# Side-chain replacements in a minibinder for N-acetylglutamate synthase

The target was N-acetylglutamate synthase, possibly a single domain of it.

Target sequence: MSIYDGKTFRSASNTANGEVGSETLFHYHQDGNIVWAEYSGGSIVRGTLIAVVTGEDNSLDMRYHHVNVEGELMTGRCKSRPEVLEDGRLRMHETWKWTSGDESEGESIIEQVKKEE

Its site combined a strand around target V84, neighbouring loops and the N-terminus. The binder was a helical protein of 71 residues.

Starting binder: SEQEVKEAEDELDELKQQLPVLIAQFKRLAEENGGKPDEKTENRIKAQAAKIMKQAAKLLQLKQQFEQQNQ

Target residues are always labelled as such below; all others belong to the binder. Initially, helix 1 supplied most contacts, reaching from target M1 to the strand, while helix 2 met target V84, L85 and E86. None of these binders was made or assayed, so all structures and binding effects are predictions. Each candidate was built from and compared with the baseline, the best design up to that point.

## Q18→I/L29→K/F66→Y

Q18→I/L29→K/F66→Y strengthened the modelled interaction. In helix 1, Q18 had rested against target V84 and hydrogen-bonded to the backbone of target G88. Isoleucine gave up that bond but touched both target I3 and V84, plausibly suiting their nonpolar side chains. Q17 also gained hydrogen bonds to target N58. Neither K29 nor Y66 made a lasting contact, though no replacement was isolated. All three entered the baseline.

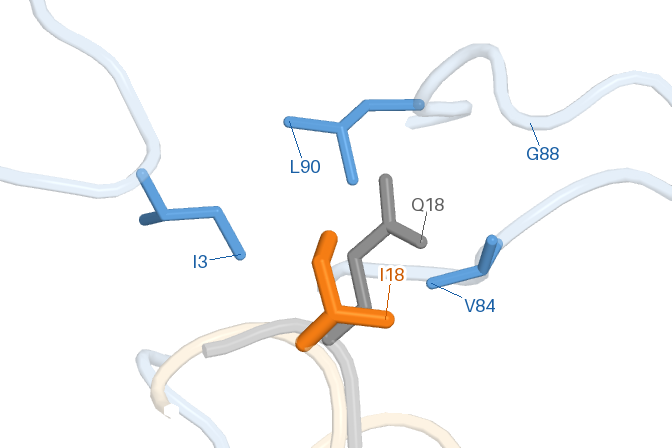
Q18→I beside target I3, V84, G88 and L90, with the old side chain gray, the new one orange and target residues blue. The close-ups each come from a single predicted structure, whose polar contacts are dashed; the description keeps to bonds found in a majority of the models.

## E14→Q/I18→Q/V21→I

E14→Q/I18→Q/V21→I was predicted to diminish binding. The salt bridge from E14 to target K7 became a hydrogen bond, position 18 lost target I3, and Q17 shifted from target N58 toward the target's N-terminus. The larger I21 added contact with target D57, apparently without compensating for these changes.

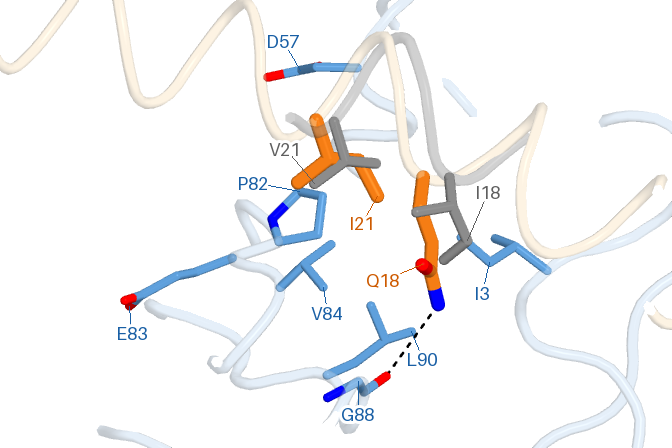
V21→I and I18→Q with target I3, D57, P82, E83, V84 and G88.

## D13→V/L22→F/Q25→L

With D13→V/L22→F/Q25→L, the modelled interaction became far weaker, and the binder could not be placed reliably. D13 had touched target M1, and L22 target V84. Q25 had lain against target E83 while hydrogen-bonding to the backbone of target V84. Leucine's side chain cannot make that bond, one possible cause alongside the added bulk of phenylalanine.

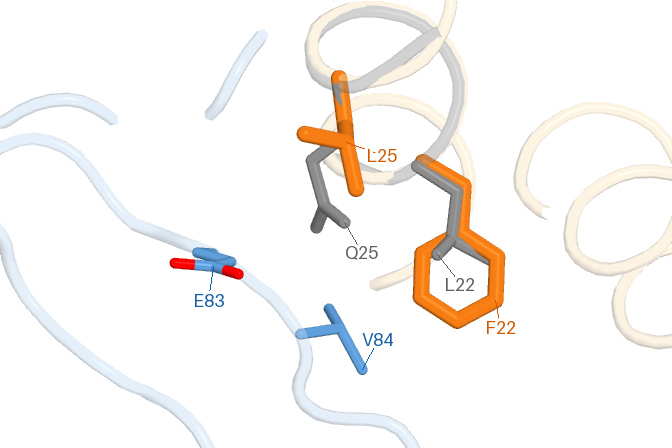
Q25→L and L22→F superimposed on the baseline pose, beside target E83 and V84.

## D10→E/D13→N/R44→K

Predicted binding diminished after D10→E/D13→N/R44→K. Positions 10 and 13 both let go of target M1, and Q17 lost a hydrogen bond to target N58. In helix 2, lysine traded arginine's bonds to the backbone of target V84 and L85 for a salt bridge with target E86. The losses along helix 1 may have outweighed that new pairing.

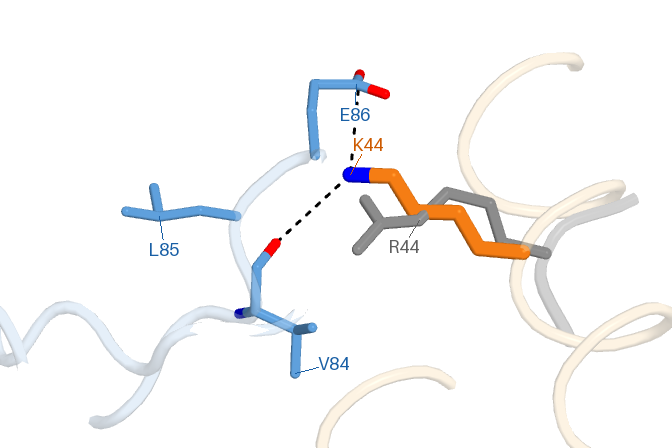
R44→K near target V84, L85 and E86.

## L22→V/Q25→R

L22→V/Q25→R made the modelled interaction much weaker and left no dependable bound arrangement. Valine shortened a side chain that had reached target V84. Arginine might seem a good partner for target E83, but it is longer than glutamine and may have been unable to reproduce the bond to the strand's backbone.

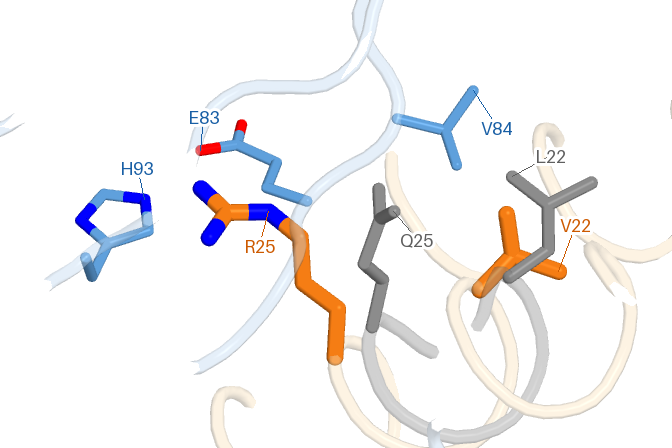
Q25→R and L22→V with target E83, V84 and H93.

## E42→L/M53→E/Q69→E

E42→L/M53→E/Q69→E left predicted binding essentially unchanged, and the baseline stood. These helix 2 positions had no persistent target contact before or after, which probably explains why their charges could change with little effect.

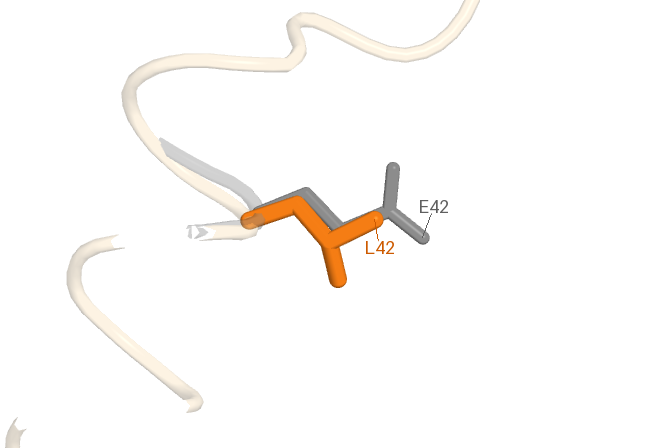
E42→L, with no target residue near enough to draw.

## N43→A/R44→M/M53→E

The modelled interaction held about level with N43→A/R44→M/M53→E, which was not adopted. Methionine lost arginine's bonds to the target backbone and leaned on target E86, while positions 43 and 53 stayed off the interface. K29 gained a salt bridge with target E83, Q17 moved its hydrogen bonding from target N58 to the backbone of target I3, and I18 lost target V84. Gains and losses may have cancelled.

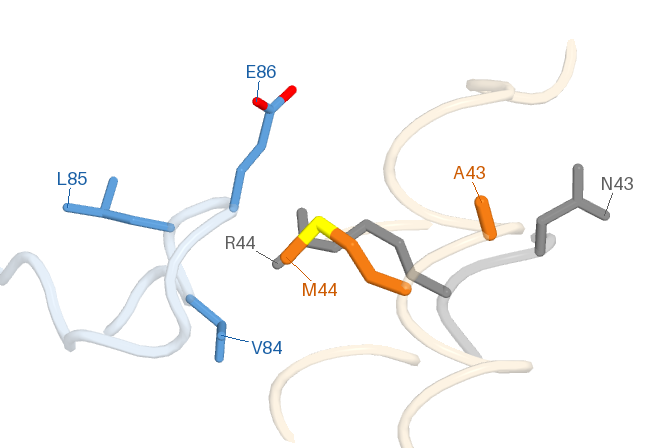
R44→M and N43→A with target V84, L85 and E86.

## D13→N/Q25→I/R28→M

D13→N/Q25→I/R28→M was predicted to diminish binding sharply, and no trustworthy placement emerged. Methionine removed a positive charge that had sat near target R81, in principle a relief. However, isoleucine removed the amide at position 25, again suggesting that its bond to the backbone of target V84 mattered.

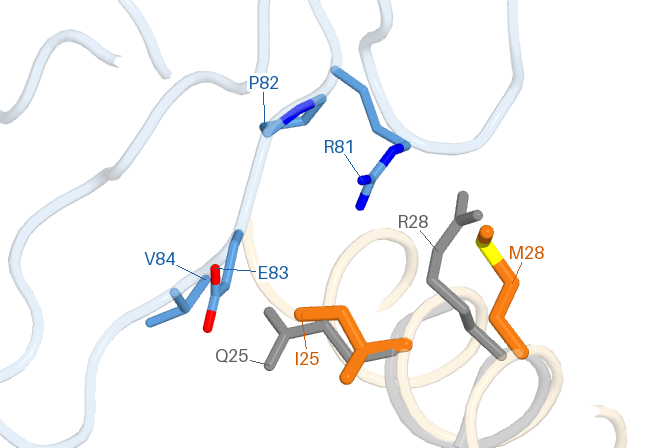
Q25→I and R28→M overlaid on the baseline pose, with target R81, P82, E83 and V84.

## P20→L/M53→E

P20→L/M53→E was predicted to boost binding, and both replacements joined the baseline. The contacts did not explain this: L20 only grazed target E56 and D57, much as proline had, E53 had no stable target partner, and Q17 lost a backbone hydrogen bond to target N58. Removing proline may have steadied helix 1, since proline lacks the backbone NH needed for helical hydrogen bonding.

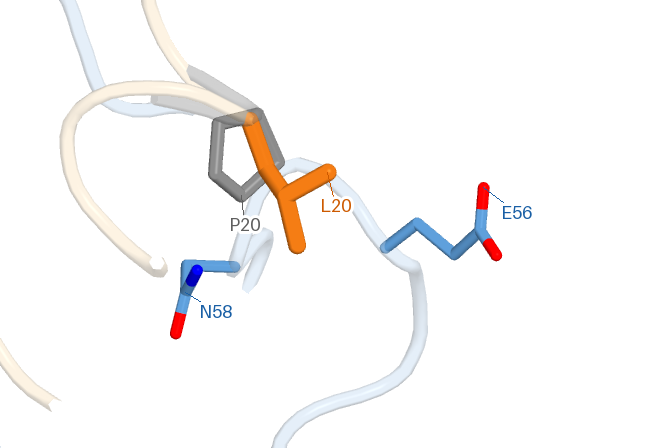
P20→L beside target E56 and N58.

## Q17→A/L20→R

The modelled interaction weakened with Q17→A/L20→R. Alanine still touched target I3 but lost glutamine's contact with target M1 and its hydrogen bond to target N58. Neighbouring I18 also lost target I3 and V84. R20 reached the backbone of target E56, but this new hydrogen bond seemingly could not offset the looser packing.

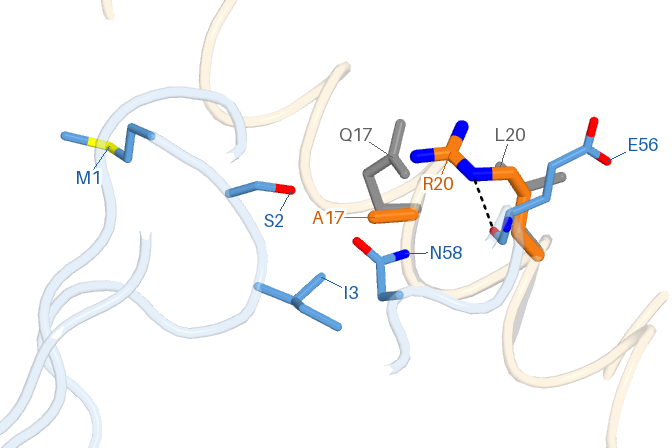
Q17→A and L20→R with target M1, I3, E56 and N58.

## E14→L/Q17→N/R28→D

E14→L/Q17→N/R28→D greatly diminished predicted binding. D28 turned a like-charge encounter with target R81 into a salt bridge, yet much was lost elsewhere. L14 could not pair with target K7, the shorter N17 kept target N58 but left target M1 and I3, and I18 also lost target I3. Those losses offered a likely explanation, leaving the value of D28 alone unknown.

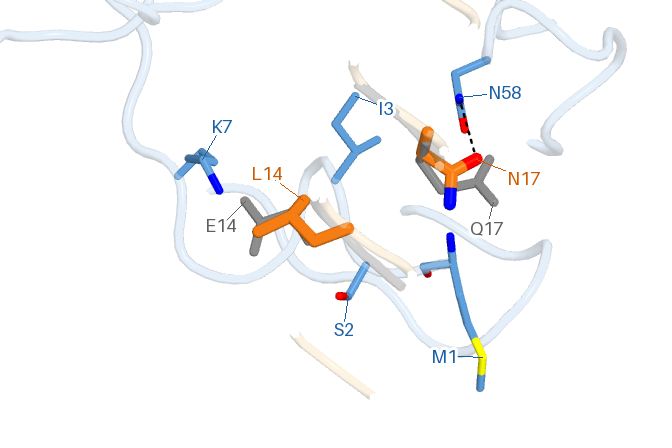
Q17→N and E14→L with target M1, I3, K7 and N58.

## E14→Q/L20→Q

E14→Q/L20→Q gave a weaker modelled interaction. Position 20 remained at the fringe of target E56 and D57. Q14 stayed against target I3 and bonded to the backbone of target S2, but lost the salt bridge with target K7. Because glutamine resembles glutamate in size, the missing charge was a plausible cause.

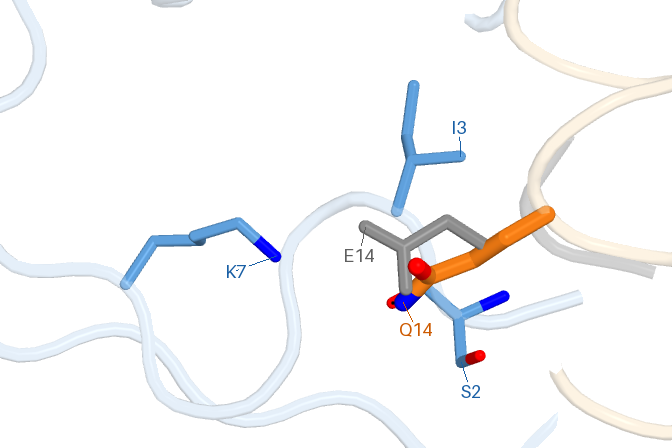
E14→Q beside target S2, I3 and K7.

## V21→I/K29→S/N43→D

After V21→I/K29→S/N43→D, the modelled interaction was far weaker. I21 touched target P82, E83 and V84 just as valine had, and positions 29 and 43 had no regular target partners in either design. Both E14 and I18 lost target I3. Extra bulk at position 21 may have nudged the helix, although the contacts hardly accounted for so large a decline.

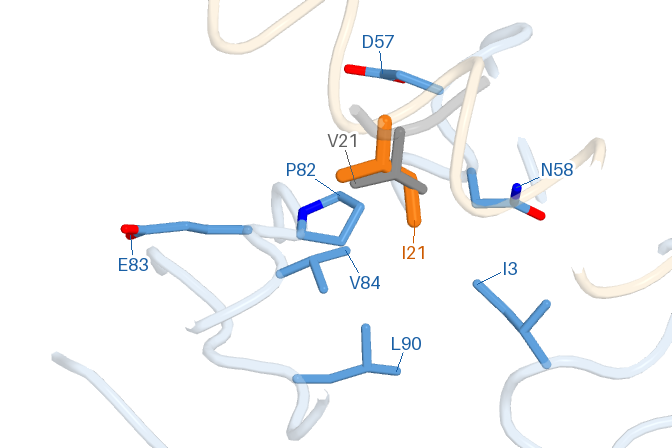
V21→I among target I3, D57, N58, P82, E83 and V84.

## L20→K/K40→E/R44→H

L20→K/K40→E/R44→H made little difference to predicted binding, so the baseline remained. E40 replaced a salt bridge to target E86 with a like-charge approach, and H44 rested on target V84 and E86 without arginine's hydrogen bonds. K20 stayed peripheral, while V21 gained target N58. The polar contacts of helix 2 therefore seemed fairly dispensable.

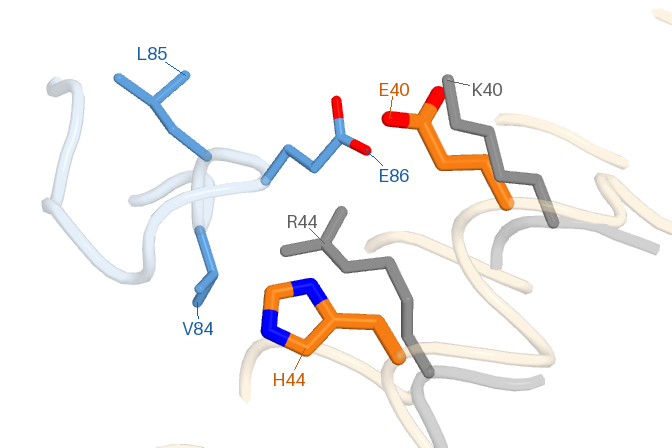
R44→H and K40→E near target V84, L85 and E86.

## E4→A/K6→R/R44→M

The modelled interaction grew stronger with E4→A/K6→R/R44→M, which became the baseline. As before, M44 lay against target E86 and K29 formed a salt bridge with target E83. E14 gained target S2, V21 exchanged target E83 for target N58, and I18 lost target V84. Positions 4 and 6 made no sustained target contact but could have acted through helix stability or overall charge. Since R44→M had also appeared in a neutral candidate, it could not take sole credit.

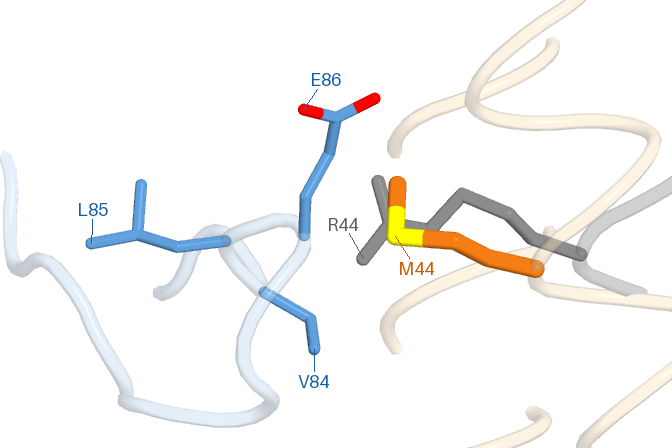
R44→M beside target V84, L85 and E86.

## D10→V/Q17→Y/Q25→R

D10→V/Q17→Y/Q25→R diminished predicted binding severely, leaving the binder's position uncertain. The original side chains had held three separate spots: D10 at target M1, Q17 at target N58, and Q25 at target E83 and V84. Nonpolar valine and the larger tyrosine and arginine may have disrupted several of these at once.

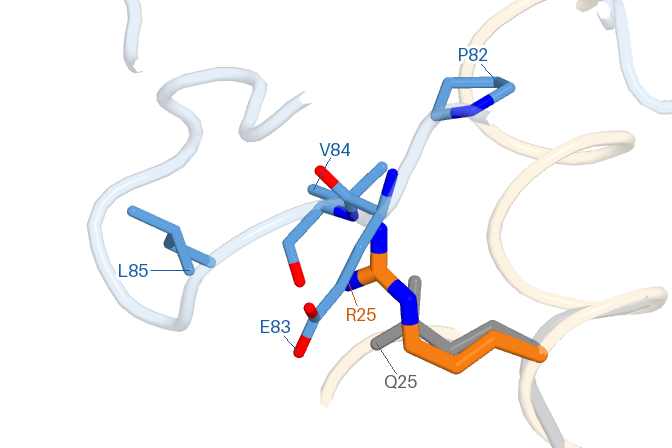
Q25→R placed on the baseline pose, with target P82, E83, V84 and L85.

## The final design

The best design carried E4→A/K6→R/Q18→I/P20→L/L29→K/R44→M/M53→E/F66→Y. Its modelled interaction was far stronger than the starting binder's, and its interface was predicted with confidence.

Final binder: SEQAVREAEDELDELKQILLVLIAQFKRKAEENGGKPDEKTENMIKAQAAKIEKQAAKLLQLKQQYEQQNQ

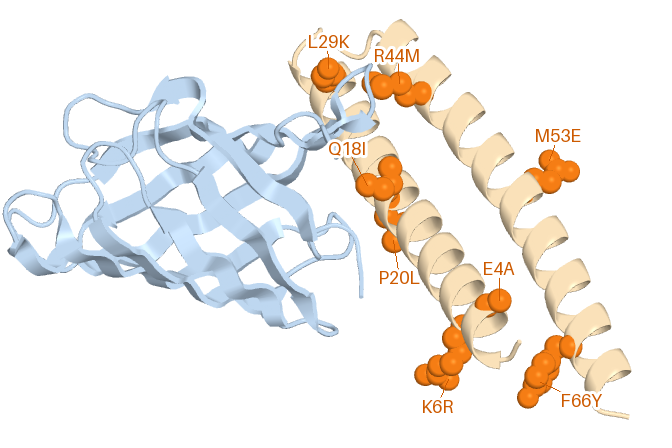
The final complex, with the target pale blue, the binder pale orange and side chains that differ from the start as orange spheres.

## What this target wants from a binder

The predictions favored an interface carried by helix 1, with nonpolar I18, V21 and L22 covering target I3, P82 and V84. Around these, they favored an acid at position 14 for target K7, glutamine at 17 for target N58, and glutamine at 25 for the backbone of target V84. D10 against target M1 and K29 opposite target E83 supplied further contacts. The preferred design had leucine instead of proline at position 20, while helix 2 was more permissive, ending with K40 and M44 beside target E86.

The predictions argued most strongly against replacing Q25, since every candidate that did so lost its reliable placement. They also disfavored candidates that neutralized E14, shortened Q17 or enlarged V21, even when new contacts appeared. Because replacements always came in groups, these preferences remain inferences from recurring patterns.